# Reading a nanobody interface on the methyltransferase UbiE

The target is the ubiquinone/menaquinone biosynthesis C-methyltransferase UbiE from a PVC group bacterium: MTPLPHPDPRTPFFDSIADAWDGWHDLPALEAKLAELFERFGVQPDEHVVDVGCGTGNLTLALLARLGSRGRVTALDISPSMLARAALKTTDTRVSWHEASADRLPLPDATCDRILCFSAWPHFDRPDNVVVEFNRALRPGGFAHILHLIAKEKVNRIHGAAHPSVHADRLPPVGEVAALFSANGFRVIETEDNASRYLLSARKEPAT

The binder is a 112-residue nanobody that starts as: EVQLVESGGGLVQAGGSLRLSCVASGITSPLEGVAWYRQPPGNERDWVATILNKNTYYADSVKGRFTVSRDNAKNTLYLQMNSLEPEDTATYYCWDLFRDIWGQGTLVTVSS

Structure prediction before any mutation:
Amino acid sequence: MTPLPHPDPRTPFFDSIADAWDGWHDLPALEAKLAELFERFGVQPDEHVVDVGCGTGNLTLALLARLGSRGRVTALDISPSMLARAALKTTDTRVSWHEASADRLPLPDATCDRILCFSAWPHFDRPDNVVVEFNRALRPGGFAHILHLIAKEKVNRIHGAAHPSVHADRLPPVGEVAALFSANGFRVIETEDNASRYLLSARKEPAT
Amino acid sequence: EVQLVESGGGLVQAGGSLRLSCVASGITSPLEGVAWYRQPPGNERDWVATILNKNTYYADSVKGRFTVSRDNAKNTLYLQMNSLEPEDTATYYCWDLFRDIWGQGTLVTVSS
Repeated sequence: MTPLPHPDPRTPFFDSIADAWDGWHDLPALEAKLAELFERFGVQPDEHVVDVGCGTGNLTLALLARLGSRGRVTALDISPSMLARAALKTTDTRVSWHEASADRLPLPDATCDRILCFSAWPHFDRPDNVVVEFNRALRPGGFAHILHLIAKEKVNRIHGAAHPSVHADRLPPVGEVAALFSANGFRVIETEDNASRYLLSARKEPAT
Repeated sequence: EVQLVESGGGLVQAGGSLRLSCVASGITSPLEGVAWYRQPPGNERDWVATILNKNTYYADSVKGRFTVSRDNAKNTLYLQMNSLEPEDTATYYCWDLFRDIWGQGTLVTVSS
């Protein structure tokens, strides 16, 4: 695991909740919702998928259940405690776990097929740098998804009531994120910004 | 049906204390993350304090005067308010972060 170049002020908060995180969720229902979305996204069995902000690994486990023997997951988070919890959930050799920032993915240029950012987007201080890094790491024609399974208003209210380090971490209207992706070599395929969820799907445009 | 009911509000002189209660009914699991908010007359609802996992967080305006606690056996959240000032006058609400459920509120009036 490569240490972050600068301490993130959010790490103590995420470390402090890592052992309780899964108990706050209906994990079977979450797995079922994610499986449905993987069908909608067209996730293929042999993909190399990156899980950005993987937390305790719930998205990664759902991905591993869908991927075939040639599929792979690169999972990253800034929280060592979250990663420790995630790594205890599986011995599957198709996943690698990384302590890393979203703006410096542990991958060469044009390597992965898909990037998913589940419940992590508002925590990025420089989302412009993150989108540039997603574009770098994706193969041409690859996909990126930003996903939350609750309304942005609820996300923002939870952050406003949590540790002060996340009080300013707000999920913006999805159109702002879509504009950021479009400006950085992506074609936005789909957005949702409603009472049930927040979703952006984008495809890396081929080089011209 | 999950409900949250606040109680313990009332009239108190400046410098006094009150303890608010928020009782949850209809739950099958403990309150995991709960917060107090307050709405001063004619103003927006402001965050006061939160208990989440093993940690508590407080707004700067109440830090050192208010204490949030939880009694899981009674499904009850408490807000102990000490050294009350007139600016603490508000309707106080409890909120369950994960179920996204609010109580109806309890009025606290602090007189000089």

The site draws on two stretches of the target. One supplies the helical residues F13, S16, I17, D19, A20, W21 and W24, followed by H25 in a loop. The other runs from K154 to H167, with R157, I158, A161 and P164 in helices and A162 and H163 in a loop. The binder's CDR1 and CDR2 meet W24, CDR2 also reaches toward S16 and H163, and CDR3 and the framework cover much of the second stretch.

All structures and shifts in binding described here are predictions, and none has been measured. Numbering is sequential along each chain and follows no antibody scheme. Each mutant is made from, and compared with, the best design so far, called the parent.

## 1. Position 32

Changing E to L at position 32, in CDR1, lowers predicted affinity. Both side chains lie against target W24, and binder Y57 picks up target P164, so no lost contact explains the result. Perhaps this spot prefers a polar group. The parent keeps E32.

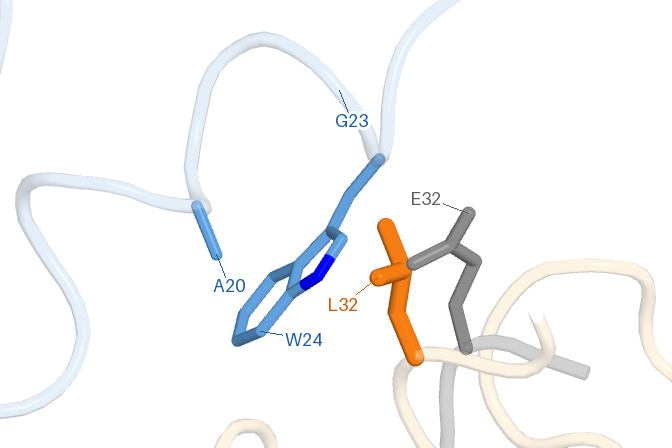
E to L at position 32 near target A20, G23 and W24, with the old side chain gray, the new one orange and target residues blue. Each close-up shows one of several predicted models, with close polar atoms joined by dashes; the description keeps to bonds found in a majority of the models.

## 2. Position 95

With W to A at position 95, in CDR3, predicted affinity holds about level. The indole rests on target R157 and I158, whereas alanine makes no lasting contact. Binder F98 now reaches I158, which may compensate. Without a gain, W95 stays.

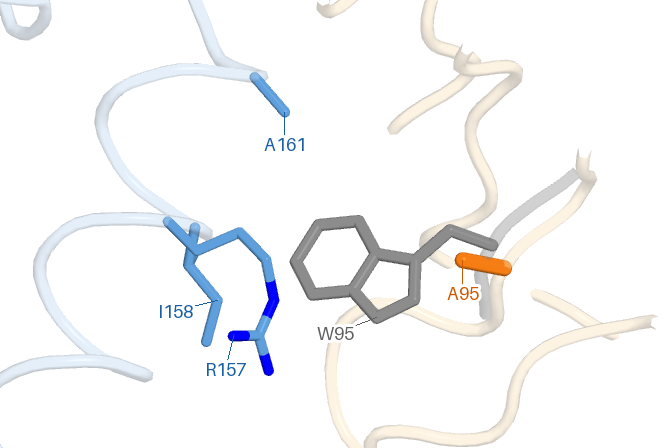
W to A at position 95, with target R157, I158 and A161.

## 3. Position 97

L to M at position 97, also in CDR3, is expected to enhance affinity. Leucine only grazes target K154 and I158, while methionine settles against I158. Its longer, flexible chain probably reaches that hydrophobic surface more easily. This mutant becomes the parent.

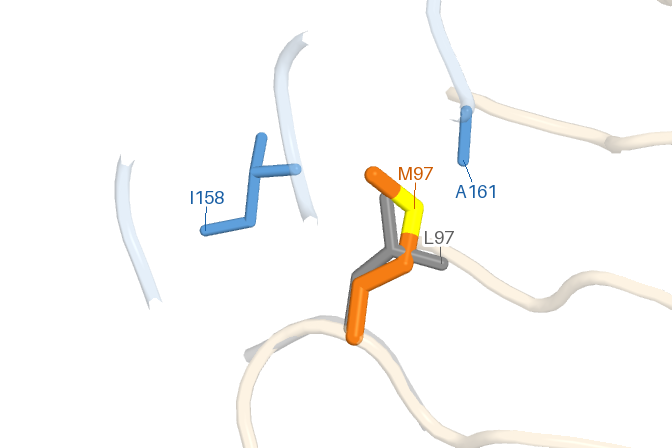
L to M at position 97, with target I158 and A161.

## 4. Position 100

After D to N at position 100, predicted affinity falls sharply. The CDR3 aspartate lies against target K154 and forms a salt bridge with R157. Asparagine is similar in size but neutral, so the missing charge is the likely cause, although the mutant cannot be placed reliably enough to read its contacts. D100 is retained.

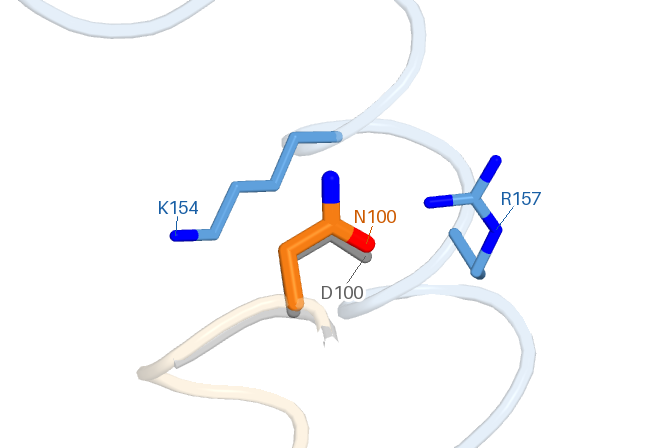
D to N at position 100, with the mutant laid onto the parent's pose beside target K154 and R157.

## 5. Position 52

The mutant with L to Q at position 52, in CDR2, comes out far behind in the prediction. Leucine sits among target F13, I17 and W24, and glutamine keeps only W24. Binder N53 also loses W24, and the hydrogen bonds from binder N55 to target S16 and from the F98 backbone to target K154 disappear. A polar amide seems poorly suited to this hydrophobic patch, and L52 remains.

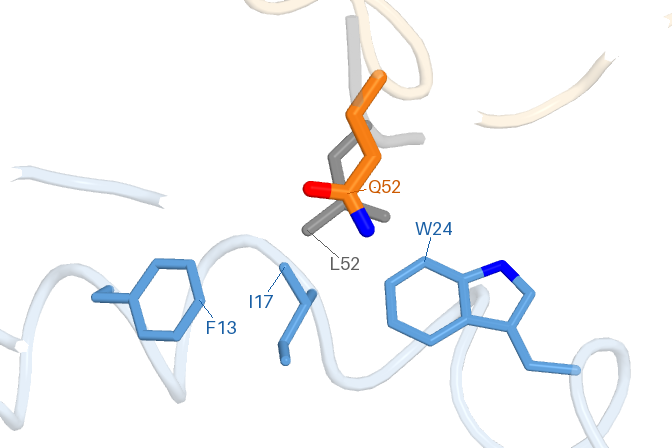
L to Q at position 52, with target F13, I17 and W24.

## 6. Position 53

Predicted affinity rises with N to Y at position 53, in CDR2. Asparagine hydrogen-bonds to the backbone of target S16 and touches A20 and W24. Tyrosine gives up that bond but spreads over D19, A20 and W24, and in this parent the broader packing may be worth more. Y53 is carried forward.

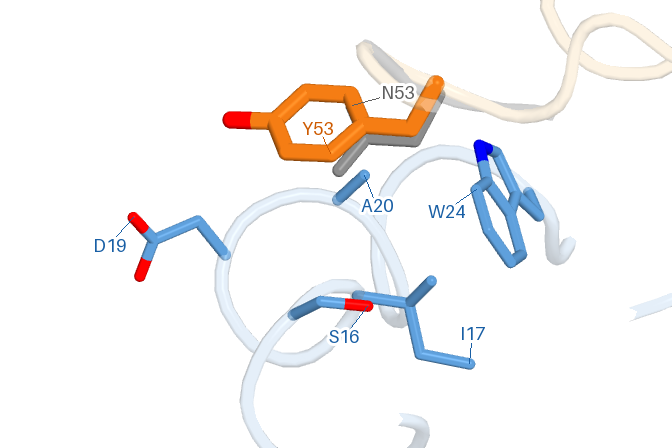
N to Y at position 53, with target S16, I17, D19, A20 and W24.

## 7. Positions 32 and 33

CDR1 takes E to D at position 32 and G to A at position 33, and the modelled interface improves. The shorter acid still lies on target W24, though without glutamate's hydrogen bond to it. Alanine adds a methyl against W24 where glycine had no stable contact. Binder F98 gains target W21 and H25, and framework Y37 gains R157. The pair may seat the binder more snugly, but neither change can be credited alone. Both enter the parent.

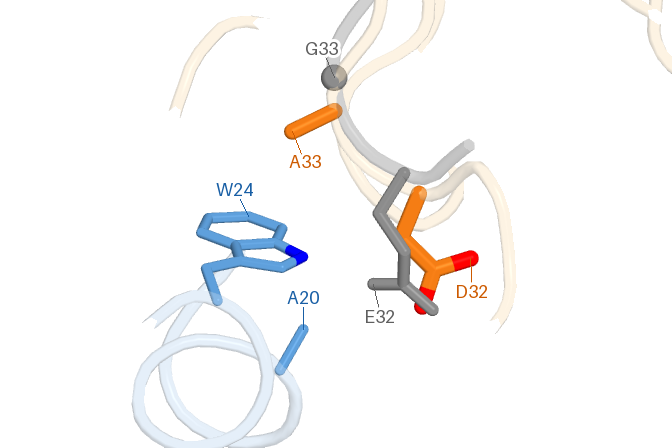
E to D at position 32 and G to A at position 33, with target A20 and W24.

## 8. Position 52

L to I at position 52 is expected to reduce affinity greatly. Isoleucine keeps target F13 and W24 but trades I17 for A162. Binder D32 gains a hydrogen bond to W24 and Y57 reaches P164, so the contacts alone hardly explain so large a drop. Branching nearer the backbone may be the wrong shape here. The parent keeps leucine.

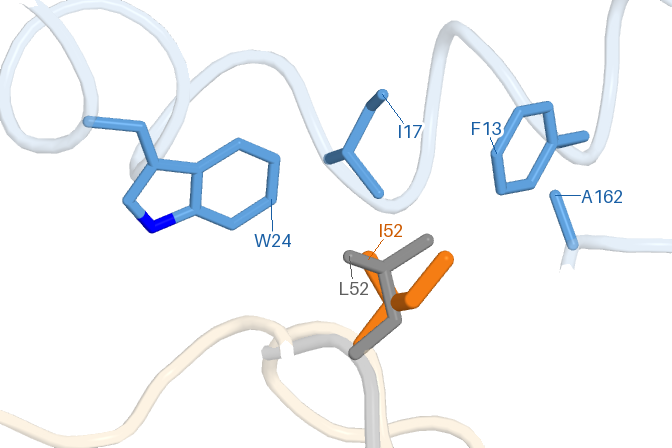
L to I at position 52, with target F13, I17, W24 and A162.

## 9. Position 53

Reversing the earlier change, Y to N at position 53, leaves the prediction essentially unchanged. Asparagine retains target A20 and W24 and hydrogen-bonds to D19 and the S16 backbone. Nearby, binder K54 forms a salt bridge with D19, D32 bonds to W24 and L52 touches A162, while N55 loses its bond to S16. With the altered CDR1, this polar network appears to match the ring's packing, so tyrosine's advantage depends on context. Y53 stays.

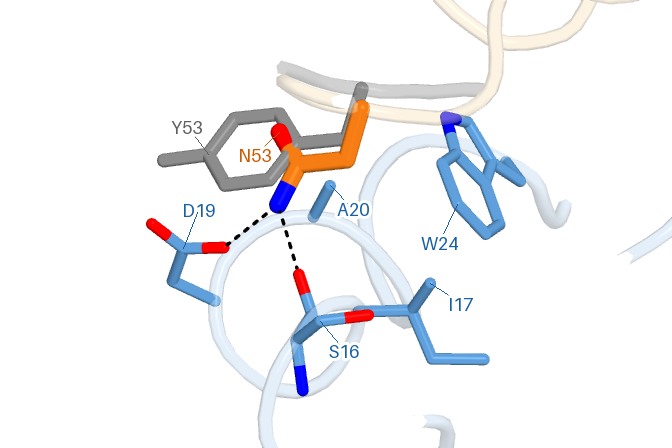
Y to N at position 53, with target S16, I17, D19, A20 and W24.

## 10. Position 55

N to Q at position 55, in CDR2, makes little difference to predicted affinity. Asparagine hydrogen-bonds to target S16, which the longer glutamine merely brushes. That bond apparently contributes little. The parent is unchanged.

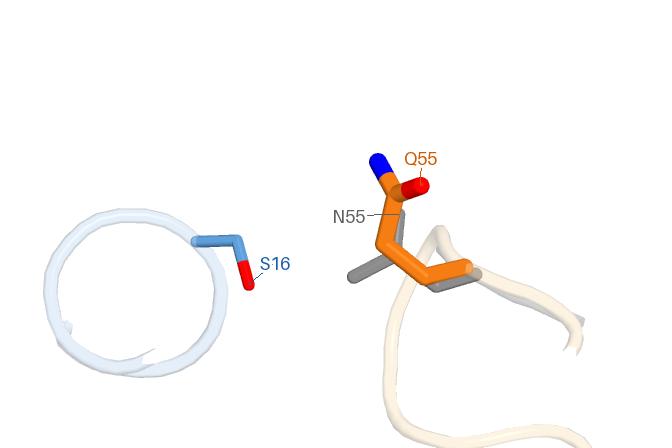
N to Q at position 55, with target S16.

## 11. Position 99

The modelled interface deteriorates with R to Y at position 99, in CDR3. Arginine only skims target K154, and tyrosine has no persistent contact. Its neighbor F98, however, loses target W21, I158 and the backbone hydrogen bond to K154, which M97 now makes instead. The effect is probably indirect, through the shape of the loop. R99 is kept.

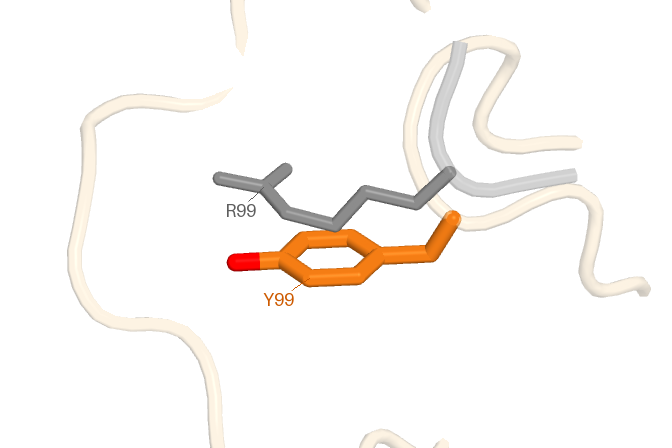
R to Y at position 99, with no target residue close enough to be drawn.

## 12. Positions 50 and 57

Combining T to L at position 50 with Y to N at position 57, both in CDR2, brings a steep fall in predicted affinity. Threonine packs against target A161 and hydrogen-bonds to its backbone, whereas leucine has no hydroxyl and touches A162 instead. Tyrosine covers A162 and H163, while asparagine meets only P164. Binder Y37 also loses R157, and F98 loses H25. Either change could be responsible, and neither is adopted.

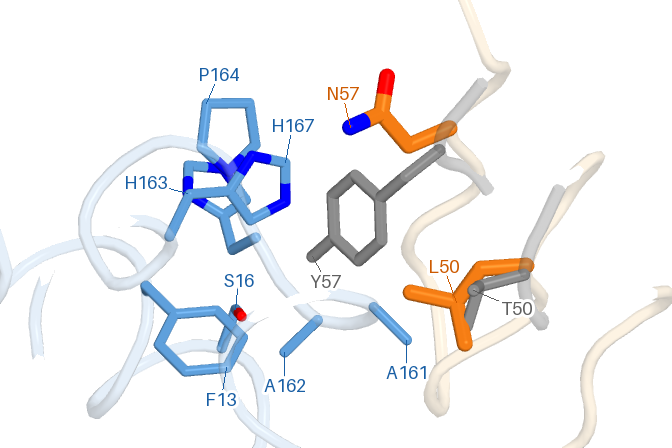
T to L at position 50 and Y to N at position 57, with target F13, S16, A161, A162, H163, P164 and H167.

## 13. Position 52

L to W at position 52 puts the mutant far behind in the prediction. Tryptophan keeps target F13, I17 and W24 and adds I158 and A162, while binder F98 loses W21. The wider contact may reflect crowding. Taken with glutamine and isoleucine, this suggests that the pocket selects for leucine's size and shape as well as its hydrophobicity. L52 stays.

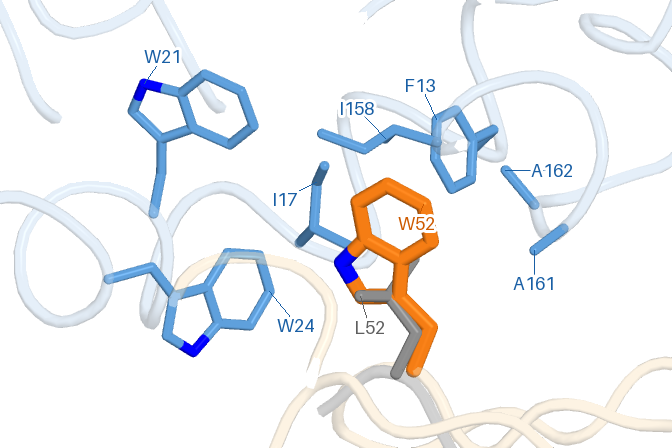
L to W at position 52, with target F13, I17, W21, W24, I158, A161 and A162.

## 14. Positions 57 and 95

Y to V at position 57 together with W to E at position 95 is expected to reduce affinity. Valine leaves target A162 and H163 for P164. Glutamate replaces the indole's packing on R157 and I158 with a salt bridge to R157, and binder L52 shifts from I17 to A162. Since alanine was tolerated at 95, the lost tyrosine is a reasonable suspect, but a new charge could carry its own cost. Both changes are dropped.

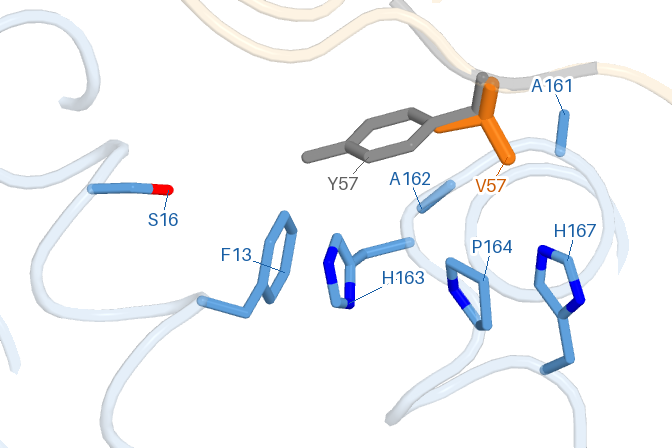
Y to V at position 57, with target F13, S16, A161, A162, H163, P164 and H167.

## 15. Positions 32 and 52

With D to N at position 32 and L to V at position 52, predicted affinity drops heavily. In the parent both residues touch target W24, and L52 also meets F13 and I17. The mutant has no dependable placement to compare. A short, branched valine would fit the pattern at 52, but the loss of charge at 32 cannot be separated from it. The parent stands.

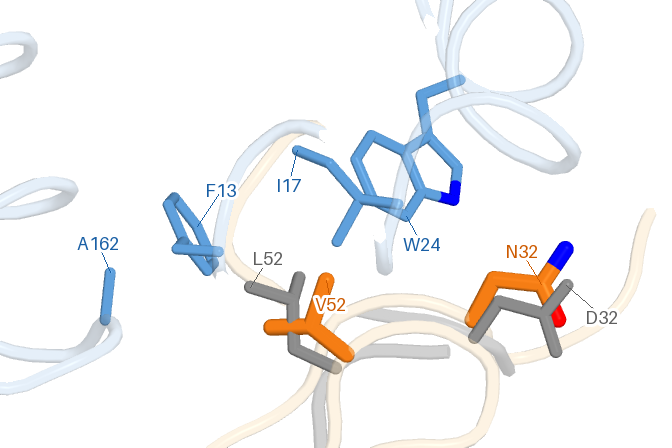
D to N at position 32 and L to V at position 52, with target F13, I17, W24 and A162.

## 16. Positions 98 and 100

F to M at position 98 plus D to E at position 100 comes out behind in the prediction. Phenylalanine spans target W21, W24, H25 and I158, with a backbone hydrogen bond to K154, and methionine retains only W24. Glutamate preserves both the K154 packing and the R157 salt bridge. The contacts point toward the missing ring, though the changes are not tested separately. F98 and D100 remain.

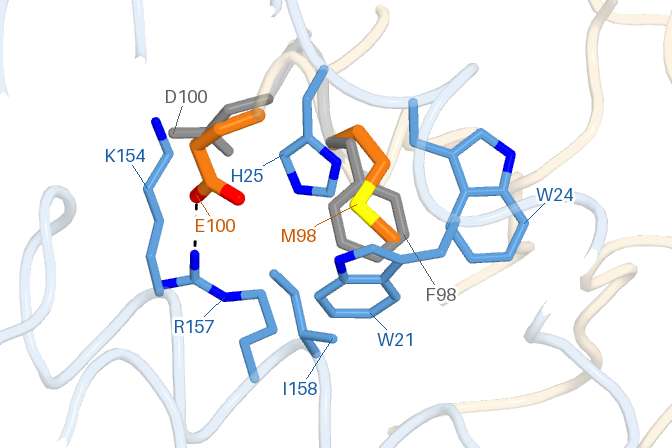
F to M at position 98 and D to E at position 100, with target W21, W24, H25, K154, R157 and I158.

## 17. Positions 53 and 100

Predicted affinity falls when Y to L at position 53 accompanies D to Q at position 100. Leucine keeps target A20 and W24 but exchanges D19 for I17. Glutamine still touches K154 but cannot form the R157 salt bridge, and the hydrogen bonds from binder N55 and the F98 backbone also go. This agrees with a need for charge at 100, without isolating it. Neither change is kept.

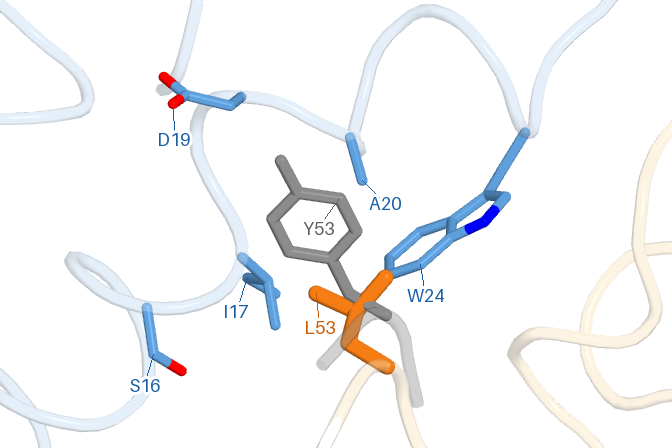
Y to L at position 53, with target S16, I17, D19, A20 and W24.

## 18. Position 53

With Y to R at position 53, the modelled interface deteriorates. Where tyrosine lies over target D19, A20 and W24, arginine packs against I17, A20 and W24 and forms a salt bridge with D19. Binder N55 loses its bond to S16, though that seemed cheap earlier, so the contacts give no clear explanation. The ion pair may not repay the cost of desolvating and ordering a long side chain. Y53 is retained.

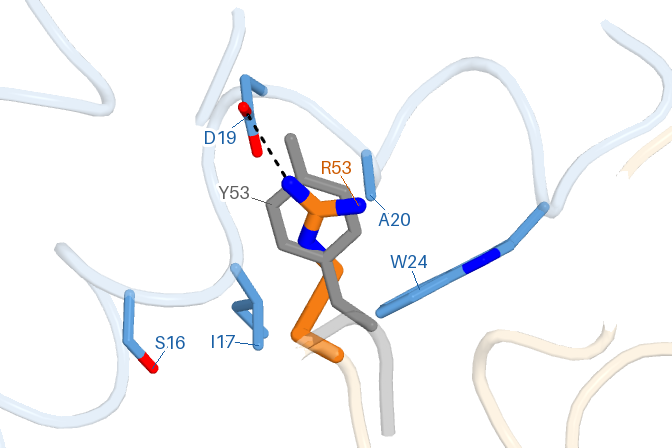
Y to R at position 53, with target S16, I17, D19, A20 and W24.

## What this target wants

The best design is mutant 7, which differs from the start by D32, A33, Y53 and M97: EVQLVESGGGLVQAGGSLRLSCVASGITSPLDAVAWYRQPPGNERDWVATILYKNTYYADSVKGRFTVSRDNAKNTLYLQMNSLEPEDTATYYCWDMFRDIWGQGTLVTVSS

Its interface is modelled with confidence, and its predicted affinity is far above that of the starting nanobody.

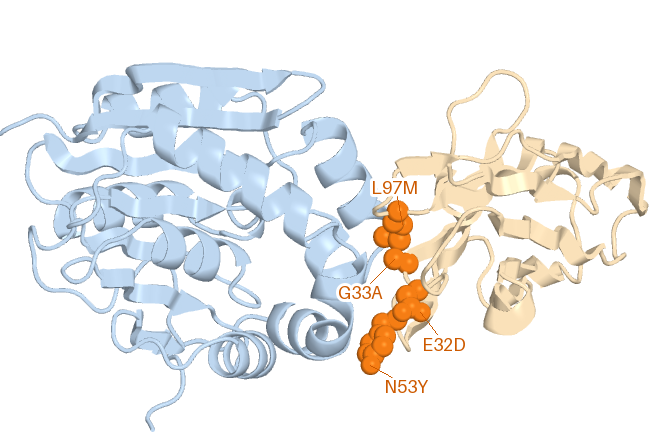
The final complex, with the target pale blue, the binder pale orange and side chains that differ from the start as orange spheres.

The predictions most clearly favor leucine at binder position 52, fitted among target F13, I17 and W24, and an acid at 100, paired with target R157. They also favor methionine at 97 against target I158, and the compact D32 and A33 pair against W24. At 53, tyrosine and asparagine do about equally well in the final background.

Paired changes give less certain support for F98 in the target's aromatic cluster, T50 at the A161 backbone and Y57 over A162 and H163. Binder R99 seems to matter through loop shape, while 55 tolerates glutamine and 95 tolerates alanine. Framework Y37, W47 and W102 also contact the target but are untested.

The predictions argue against polar, bulkier or differently branched residues at 52, a neutral amide at 100, leucine at 32, arginine at 53 and tyrosine at 99. An added contact or salt bridge does not by itself raise predicted affinity here; the fit of the side chain and its effect on its neighbors appear to matter more.